Engineer: A phenylalanine on a helix of our target, the eukaryotic glutathione S-transferase theta-1-like protein, sits among side chains from the first and third helices of an 83-residue minibinder.

The target sequence is: MPIKLYYDLMSQPSRCLYILFKFIKCDFESKYVDLRKAEHYTEEYAKINRFQRVPVIDHNGFVLTER

The starting binder is: SHLLRFLKGVVRNVFNMILRIARRLLKRAKAKGDKRKVRRVRRVIRISKREKKKIPNASYAELRRIGIVAHRQILELARLQSQ

Co-folded model of the target and the binder:
Amino acid sequence: MPIKLYYDLMSQPSRCLYILFKFIKCDFESKYVDLRKAEHYTEEYAKINRFQRVPVIDHNGFVLTER
Amino acid sequence: SHLLRFLKGVVRNVFNMILRIARRLLKRAKAKGDKRKVRRVRRVIRISKREKKKIPNASYAELRRIGIVAHRQILELARLQSQ
């Protein structure tokens, strides 16, 4: 099952993960989160990351966040 | 080359992130007395430190293999953080 990467281009860790996944040819889904438009406050995103941060990795319901 | 130097930085930064998360998770696992999780998180740390040391002298092919290992540690951390 593909990894889901929730990212914003303003975030250095998000950019590094995106580039890594492309570099190693990992099949992944990218889901852009616009922090300036408060999309990180949606009910759907809050279920994934209650601290409203990026990047978030979701693989088969296993969610990794920093902090 | 310029590209290789840039990609080395990217992979190093990913391992730095892996290590930050793993060290915090290790502290929590120790506090809870969860010996199995402590062992699994220690392995993530050990592998990540080992691979990170290879980056300065890596060829493109070696760096891609190192990046694949970083990807595996990310998936293991996701499982460990969810427990």

Analyst: That residue is target F23. Binder helix 1 runs along the target's helical face, past C16, L17, I19 and L20, while helix 3 reaches from target F23 and I24 to the strands carrying I57, H59, F62 and L64. Every structure and outcome here is computed, and none is confirmed by experiment.

Engineer: What is your best estimate: does the binder substitution L75I strengthen, weaken or preserve binding?

Analyst: Preserves it, by this estimate. On helix 3, L75 touches target I3 and H59, whereas isoleucine reaches only H59. The I3 contact seems dispensable, but with no gain, the starting design stays.

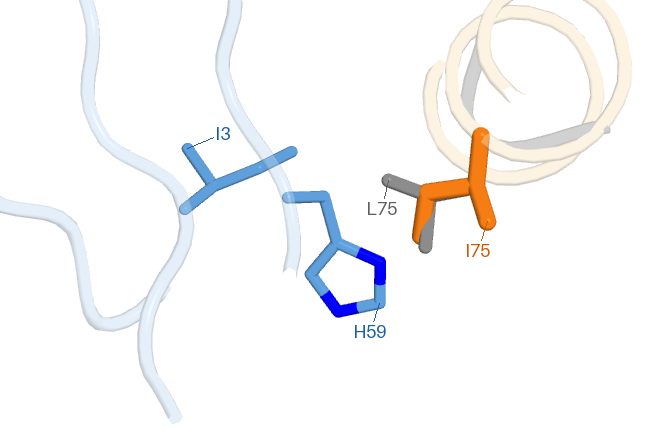
L75I beside target I3 and H59, with the old side chain gray, the new one orange and target residues blue. Only one of the repeated predictions is pictured each time, with dashes for its possible hydrogen bonds; the text counts only contacts that most of the models share.

Engineer: How does the N13D mutant compare with the best design so far?

Analyst: It matches it closely in predicted affinity. This helix 1 position still rests against target C16, and aspartate adds a hydrogen bond to target Q12. That bond may only repay the cost of taking water away from the charge. N13 stays.

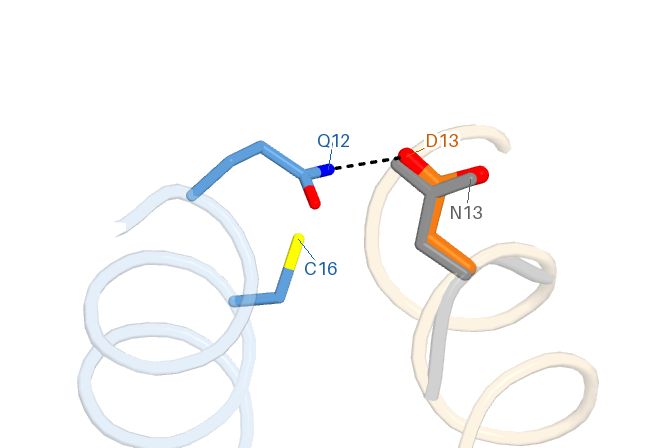
N13D with target Q12 and C16.

Engineer: Does F6L reduce the binder's affinity?

Analyst: No, the prediction leaves it as is. The F6 ring on helix 1 lies against target I19, while leucine makes no lasting contact. Binder V10 picks up target L20, which might compensate, or the ring may simply contribute little. We keep F6.

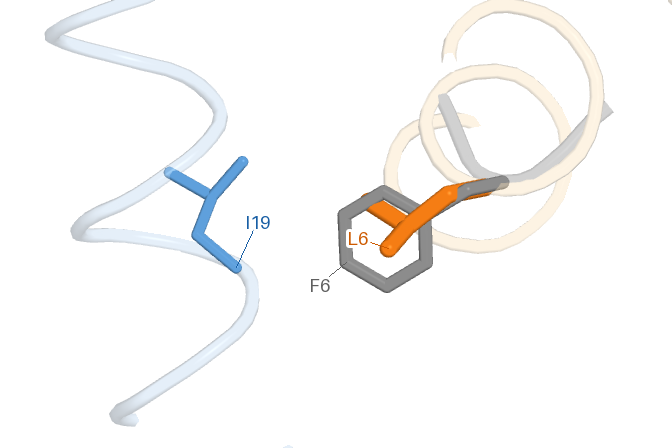
F6L with target I19.

Engineer: Would you expect A78R to strengthen, weaken or preserve binding?

Analyst: Weaken it, by this estimate. The small alanine on helix 3 sits against target F62. Arginine reaches target D58, H59, F62 and L64 and hydrogen-bonds to the H59 backbone. However, binder I74 loses target I57, binder R79 loses F62, and binder S82 loses its bond to the target V63 backbone. The long side chain probably pushes its neighbors off the strands, so A78 stays.

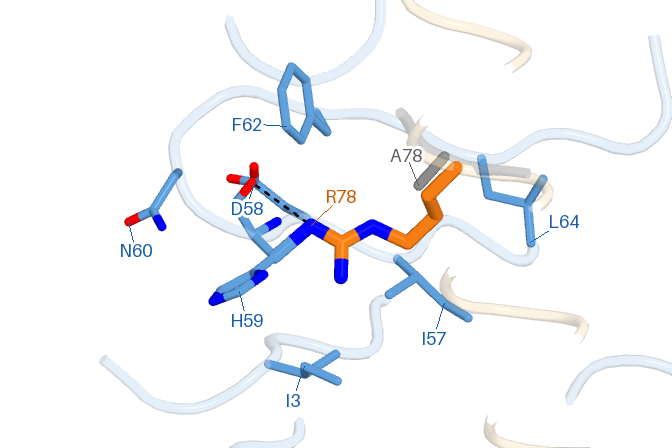
A78R among target residues including D58, H59, F62 and L64.

Engineer: Where does F6V stand against the best design so far?

Analyst: About level in predicted affinity, so it is not adopted. Like leucine, valine gives up target I19, and binder R28 now lies near the similarly charged target R67. This suggests that the ring at position 6 is not essential.

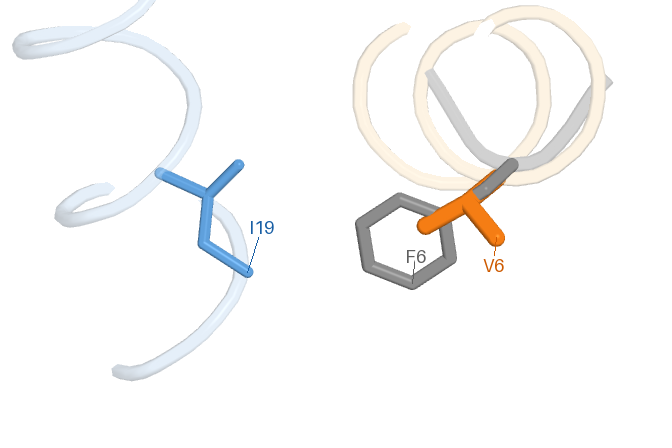
F6V with target I19.

Engineer: Do N13A, M17G, R20Q and A78L together reduce affinity?

Analyst: Yes, the predicted drop is large, and all are discarded. A13 still touches target C16, but G17 loses methionine's contact with target L17, and Q20 loses the salt bridge to target E66. L78 spreads from target F62 to V63 and L64. Binder I74 and R79 lose their packing, as with A78R, and binder Q81 loses its bond to the target T65 backbone. Crowding, lost contacts and glycine's tendency to loosen helices could all contribute.

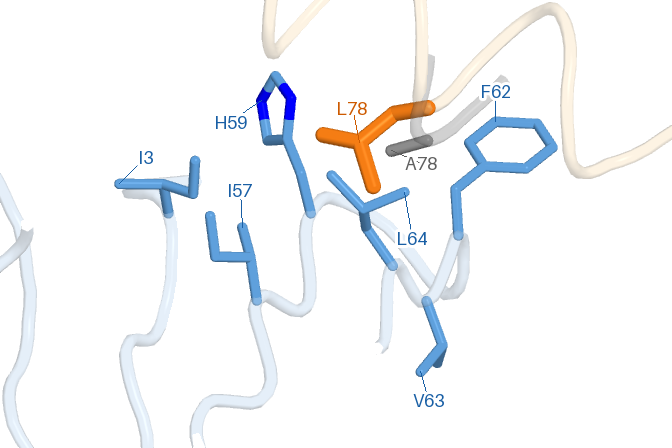
A78L among target residues including F62, V63 and L64.

Engineer: Does R79E strengthen, weaken or preserve binding?

Analyst: Preserves it, by this estimate. Either side chain leans from helix 3 onto target F62 despite the reversed charge, so the contact probably uses their hydrocarbon stems. R79 remains.

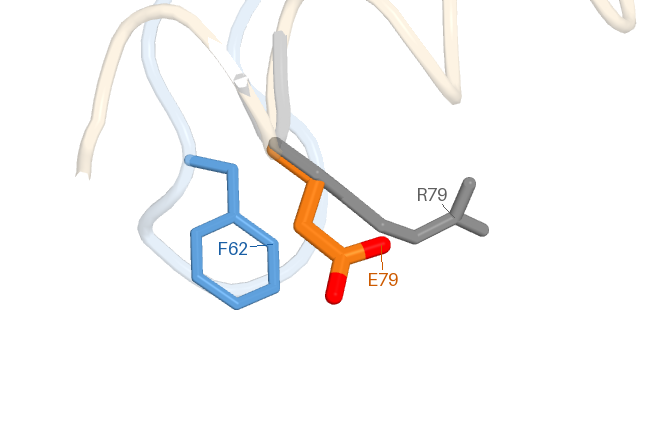
R79E with target F62.

Engineer: How does a mutant with V10I, V14L, M17F and L77W compare?

Analyst: It falls short of the best design so far in predicted affinity and is dropped. I10 keeps target C16 and I19, L14 keeps target C16, L17 and L20, and W77 keeps target L64, but F17 trades target L17 for E66. Binder Q81 gains a hydrogen bond to target T65, while binder N13, I21 and R64 lose target C16, L64 and K25, respectively. The combined bulk may spoil the fit, though no single substitution can be blamed.

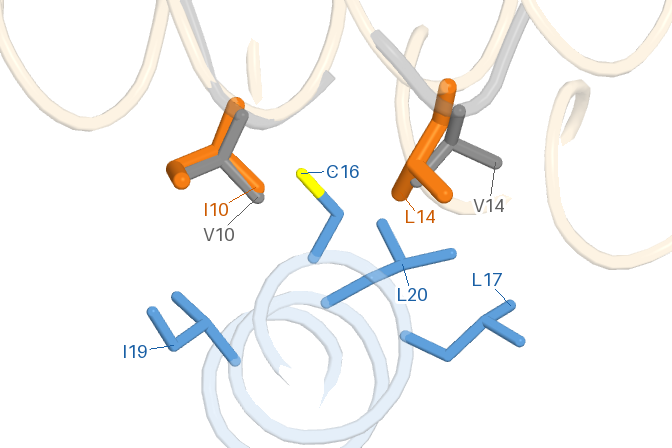
V14L and V10I with target C16, L17, I19 and L20.

Engineer: Does Y60F reduce affinity?

Analyst: No, computed affinity is about the same. Either ring on helix 3 meets target F23, suggesting the hydroxyl is unnecessary. Binder R64 gains a hydrogen bond to the F23 backbone without evident benefit, and Y60 stays.

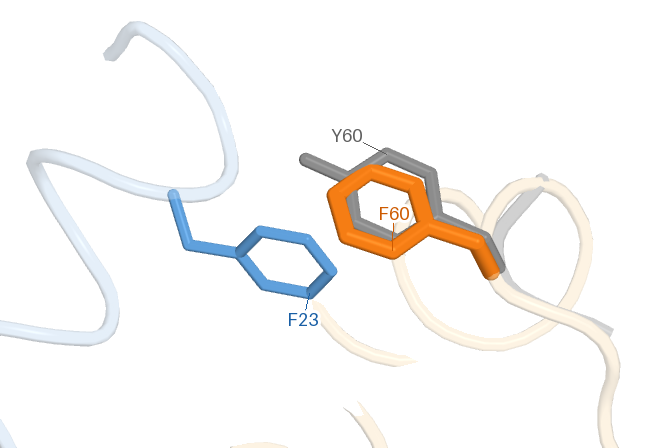
Y60F with target F23.

Engineer: What is your estimate for S82F: stronger, weaker or preserved binding?

Analyst: Preserved, by this estimate. At the end of helix 3, serine touches target F62 and hydrogen-bonds to the target V63 backbone. Phenylalanine keeps only the F62 contact, its larger surface perhaps offsetting the lost bond. It is not carried forward.

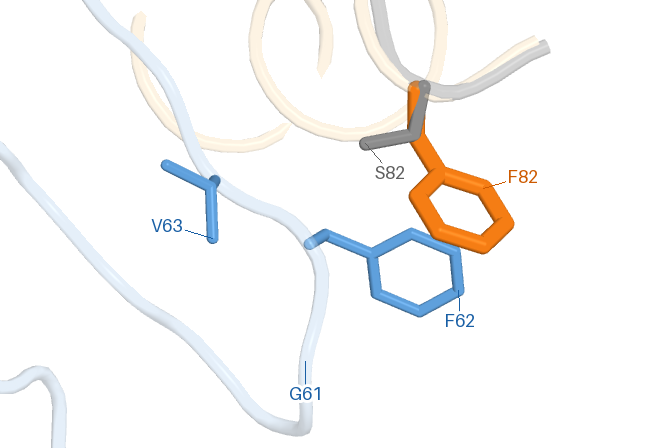
S82F with target G61, F62 and V63.

Engineer: How does F6I compare with the best design so far?

Analyst: It is a close match in the prediction. The contact with target I19 goes, and binder V10 gains target L20. F6 stays, although leucine, valine and isoleucine all appear to serve about equally well.

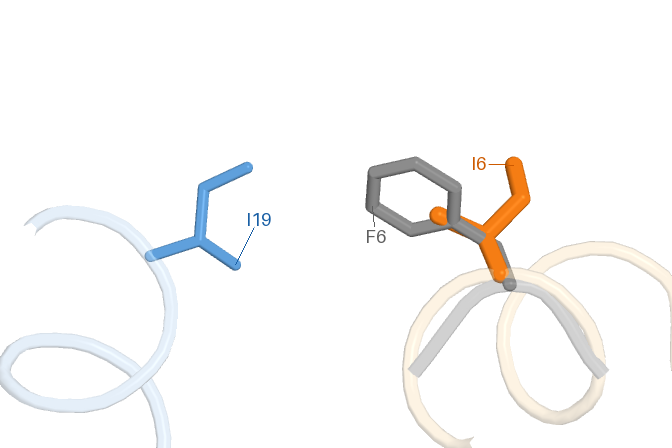
F6I with target I19.

Engineer: Does R64F reduce affinity?

Analyst: No, it raises predicted affinity, and this mutant becomes the best design so far. Arginine on helix 3 lies against target F23, I24 and K25, placing its positive charge near the lysine's. Phenylalanine keeps F23 and I24 and leaves K25. It likely helps by removing repulsion and covering a greasy patch with a nonpolar ring.

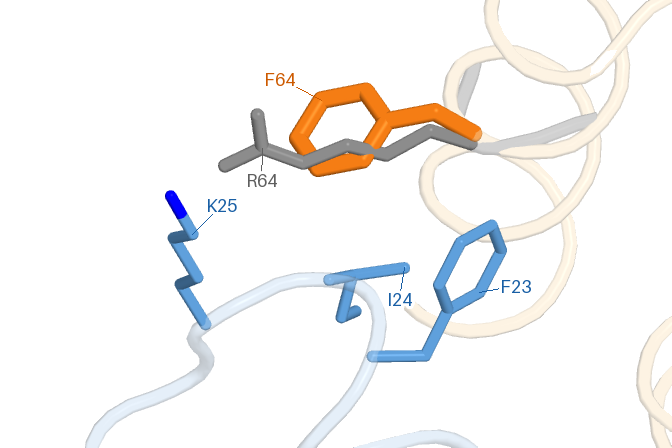
R64F with target F23, I24 and K25.

Engineer: On that background, do N13P, R28E, H71L and S82N strengthen, weaken or preserve binding?

Analyst: They strengthen it, by this estimate, and all are carried forward. P13 keeps target C16. R28 only grazes target R67, and E28 has no stable contact. On helix 3, L71 keeps histidine's contacts with target F21, I24 and C26 but drops I3, while N82 retains serine's packing and backbone bond. Binder V10 gains target L20, and binder Q81 switches its bond from the target T65 backbone to that of V63. Leucine may suit that nonpolar patch better, and R28E may ease repulsion, but neither is tested alone.

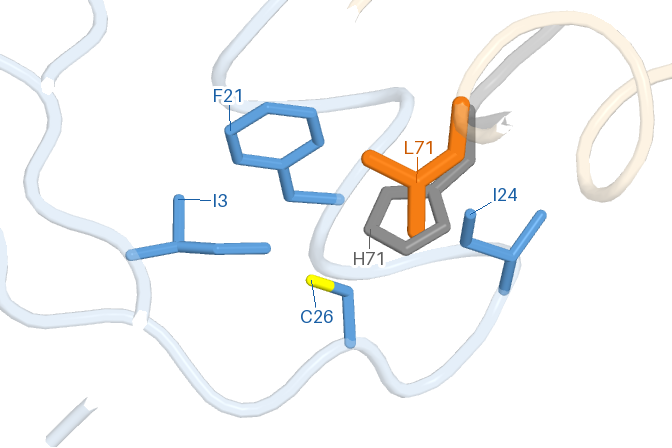
H71L with target I3, F21, I24 and C26.

Engineer: How does adding V10I compare with this design?

Analyst: It matches it closely in modelled affinity. Both side chains touch target C16, I19 and L20, so the extra carbon finds no new partner. We keep V10.

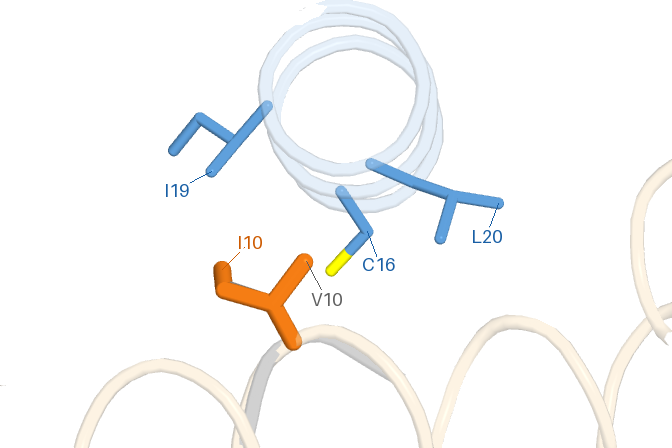
V10I with target C16, I19 and L20.

Engineer: Does L77I reduce affinity?

Analyst: No, predicted affinity rises, and I77 joins the best design so far. Both isomers sit on helix 3 against target L64. Binder Q81 moves its bond back from the target V63 backbone to T65, and binder R24 loses a bond to the target E66 backbone. The different branching may seat the helix better, but the contacts do not clearly explain the gain.

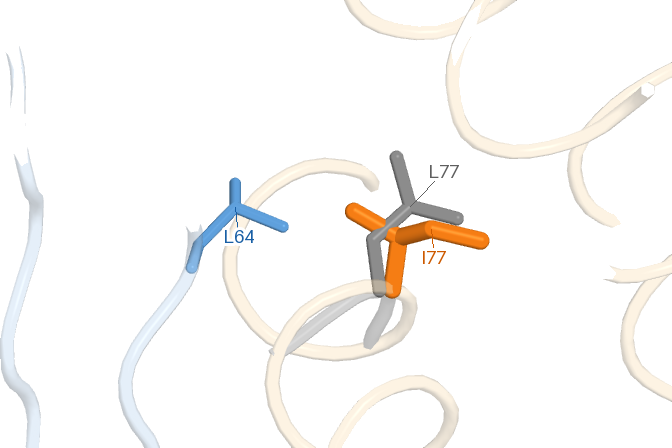
L77I with target L64.

Engineer: Would R79K strengthen, weaken or preserve binding?

Analyst: Preserve it, by this estimate. Lysine rests on target F62 as arginine and glutamate do, again suggesting that charge matters little here. R79 is retained.

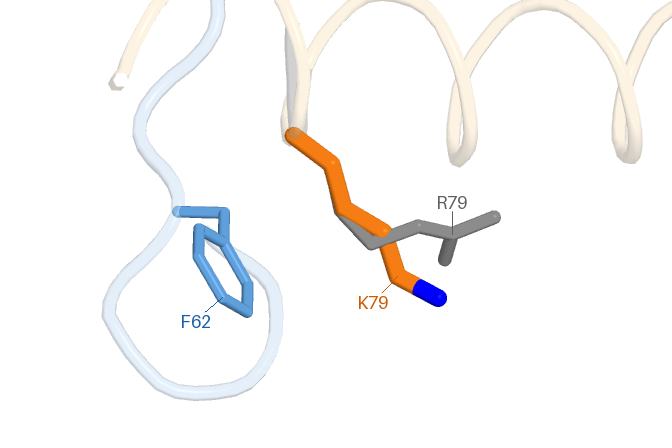
R79K with target F62.

Engineer: How does the I74F mutant measure up?

Analyst: It falls short of the best design so far in predicted affinity. Isoleucine on helix 3 touches target I57, and phenylalanine adds target L17 and L64. Binder M17 also gains target P13, but binder A78 loses target F62. The ring may act as a wedge between the target's helix and strands, lifting the next binder turn away. I74 stays.

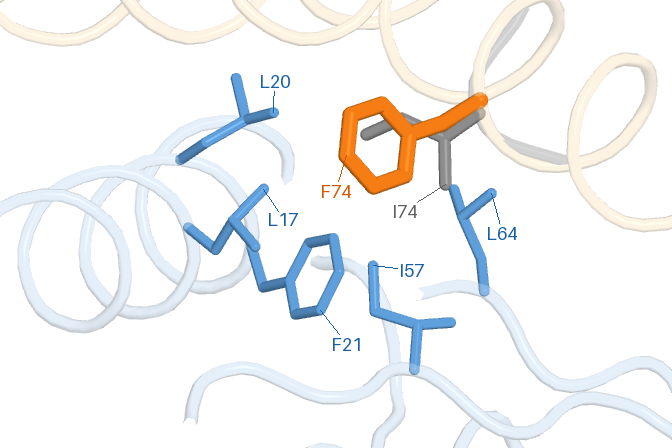
I74F with target L17, L20, F21, I57 and L64.

Engineer: Do V10G, F64Y, A70L and R79Y together reduce affinity?

Analyst: No, they leave predicted affinity about as it is, and none is kept. G10 only brushes target C16 and I19 and loses L20, while L70 settles against that leucine, which alanine hardly reaches. Y64 keeps target F23 and I24, and Y79 keeps target F62. Binder R20 and L71 lose their packing against target E66 and F21, respectively. Gains and losses may cancel, so this does not show that V10G is harmless alone.

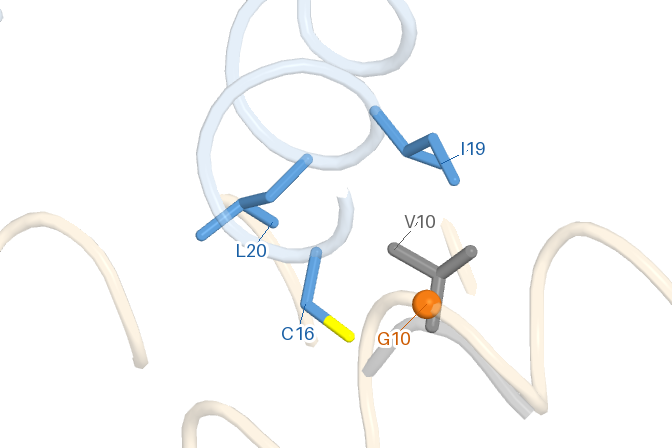
V10G with target C16, I19 and L20.

Engineer: Which design comes out best overall?

Analyst: The one carrying N13P, R28E, R64F, H71L, L77I and S82N. It is predicted to bind far better than the start, and its interface is modelled with confidence.

Its sequence is: SHLLRFLKGVVRPVFNMILRIARRLLKEAKAKGDKRKVRRVRRVIRISKREKKKIPNASYAELFRIGIVALRQILEIARLQNQ

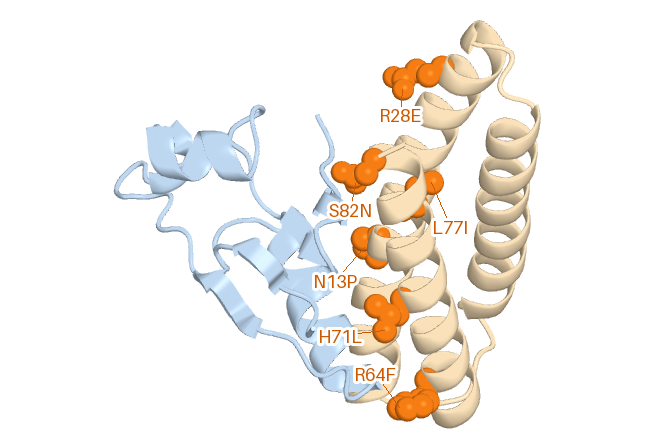
The final complex, with the target pale blue, the binder pale orange and side chains that differ from the start as orange spheres.

Engineer: What does this target want from a binder?

Analyst: The predictions favor a mostly nonpolar face with carefully sized side chains. On helix 3, they favor phenylalanine over arginine at 64, against target F23 and I24 and near K25, and isoleucine at 77, against target L64. Each helps as a single substitution. Leucine at 71, against target F21, I24 and C26, has support only as part of a group. Binder L7, Y60 and L63 also surround target F23, while the polar binder Q81 and N82 bond to the target backbone.

On helix 1, the favored design lays V10, V14 and M17 on the target's helical face and pairs R20 with target E66. Mutants that enlarge or strip several of these fare worse, though they also alter helix 3. Binder positions 6 and 79 tolerate varied side chains.

Above all, the predictions argue against added bulk facing the strands: keep isoleucine at binder position 74 and alanine at 78. The larger residues tried there touch more of the target, but their neighbors lose contacts and predicted binding falls.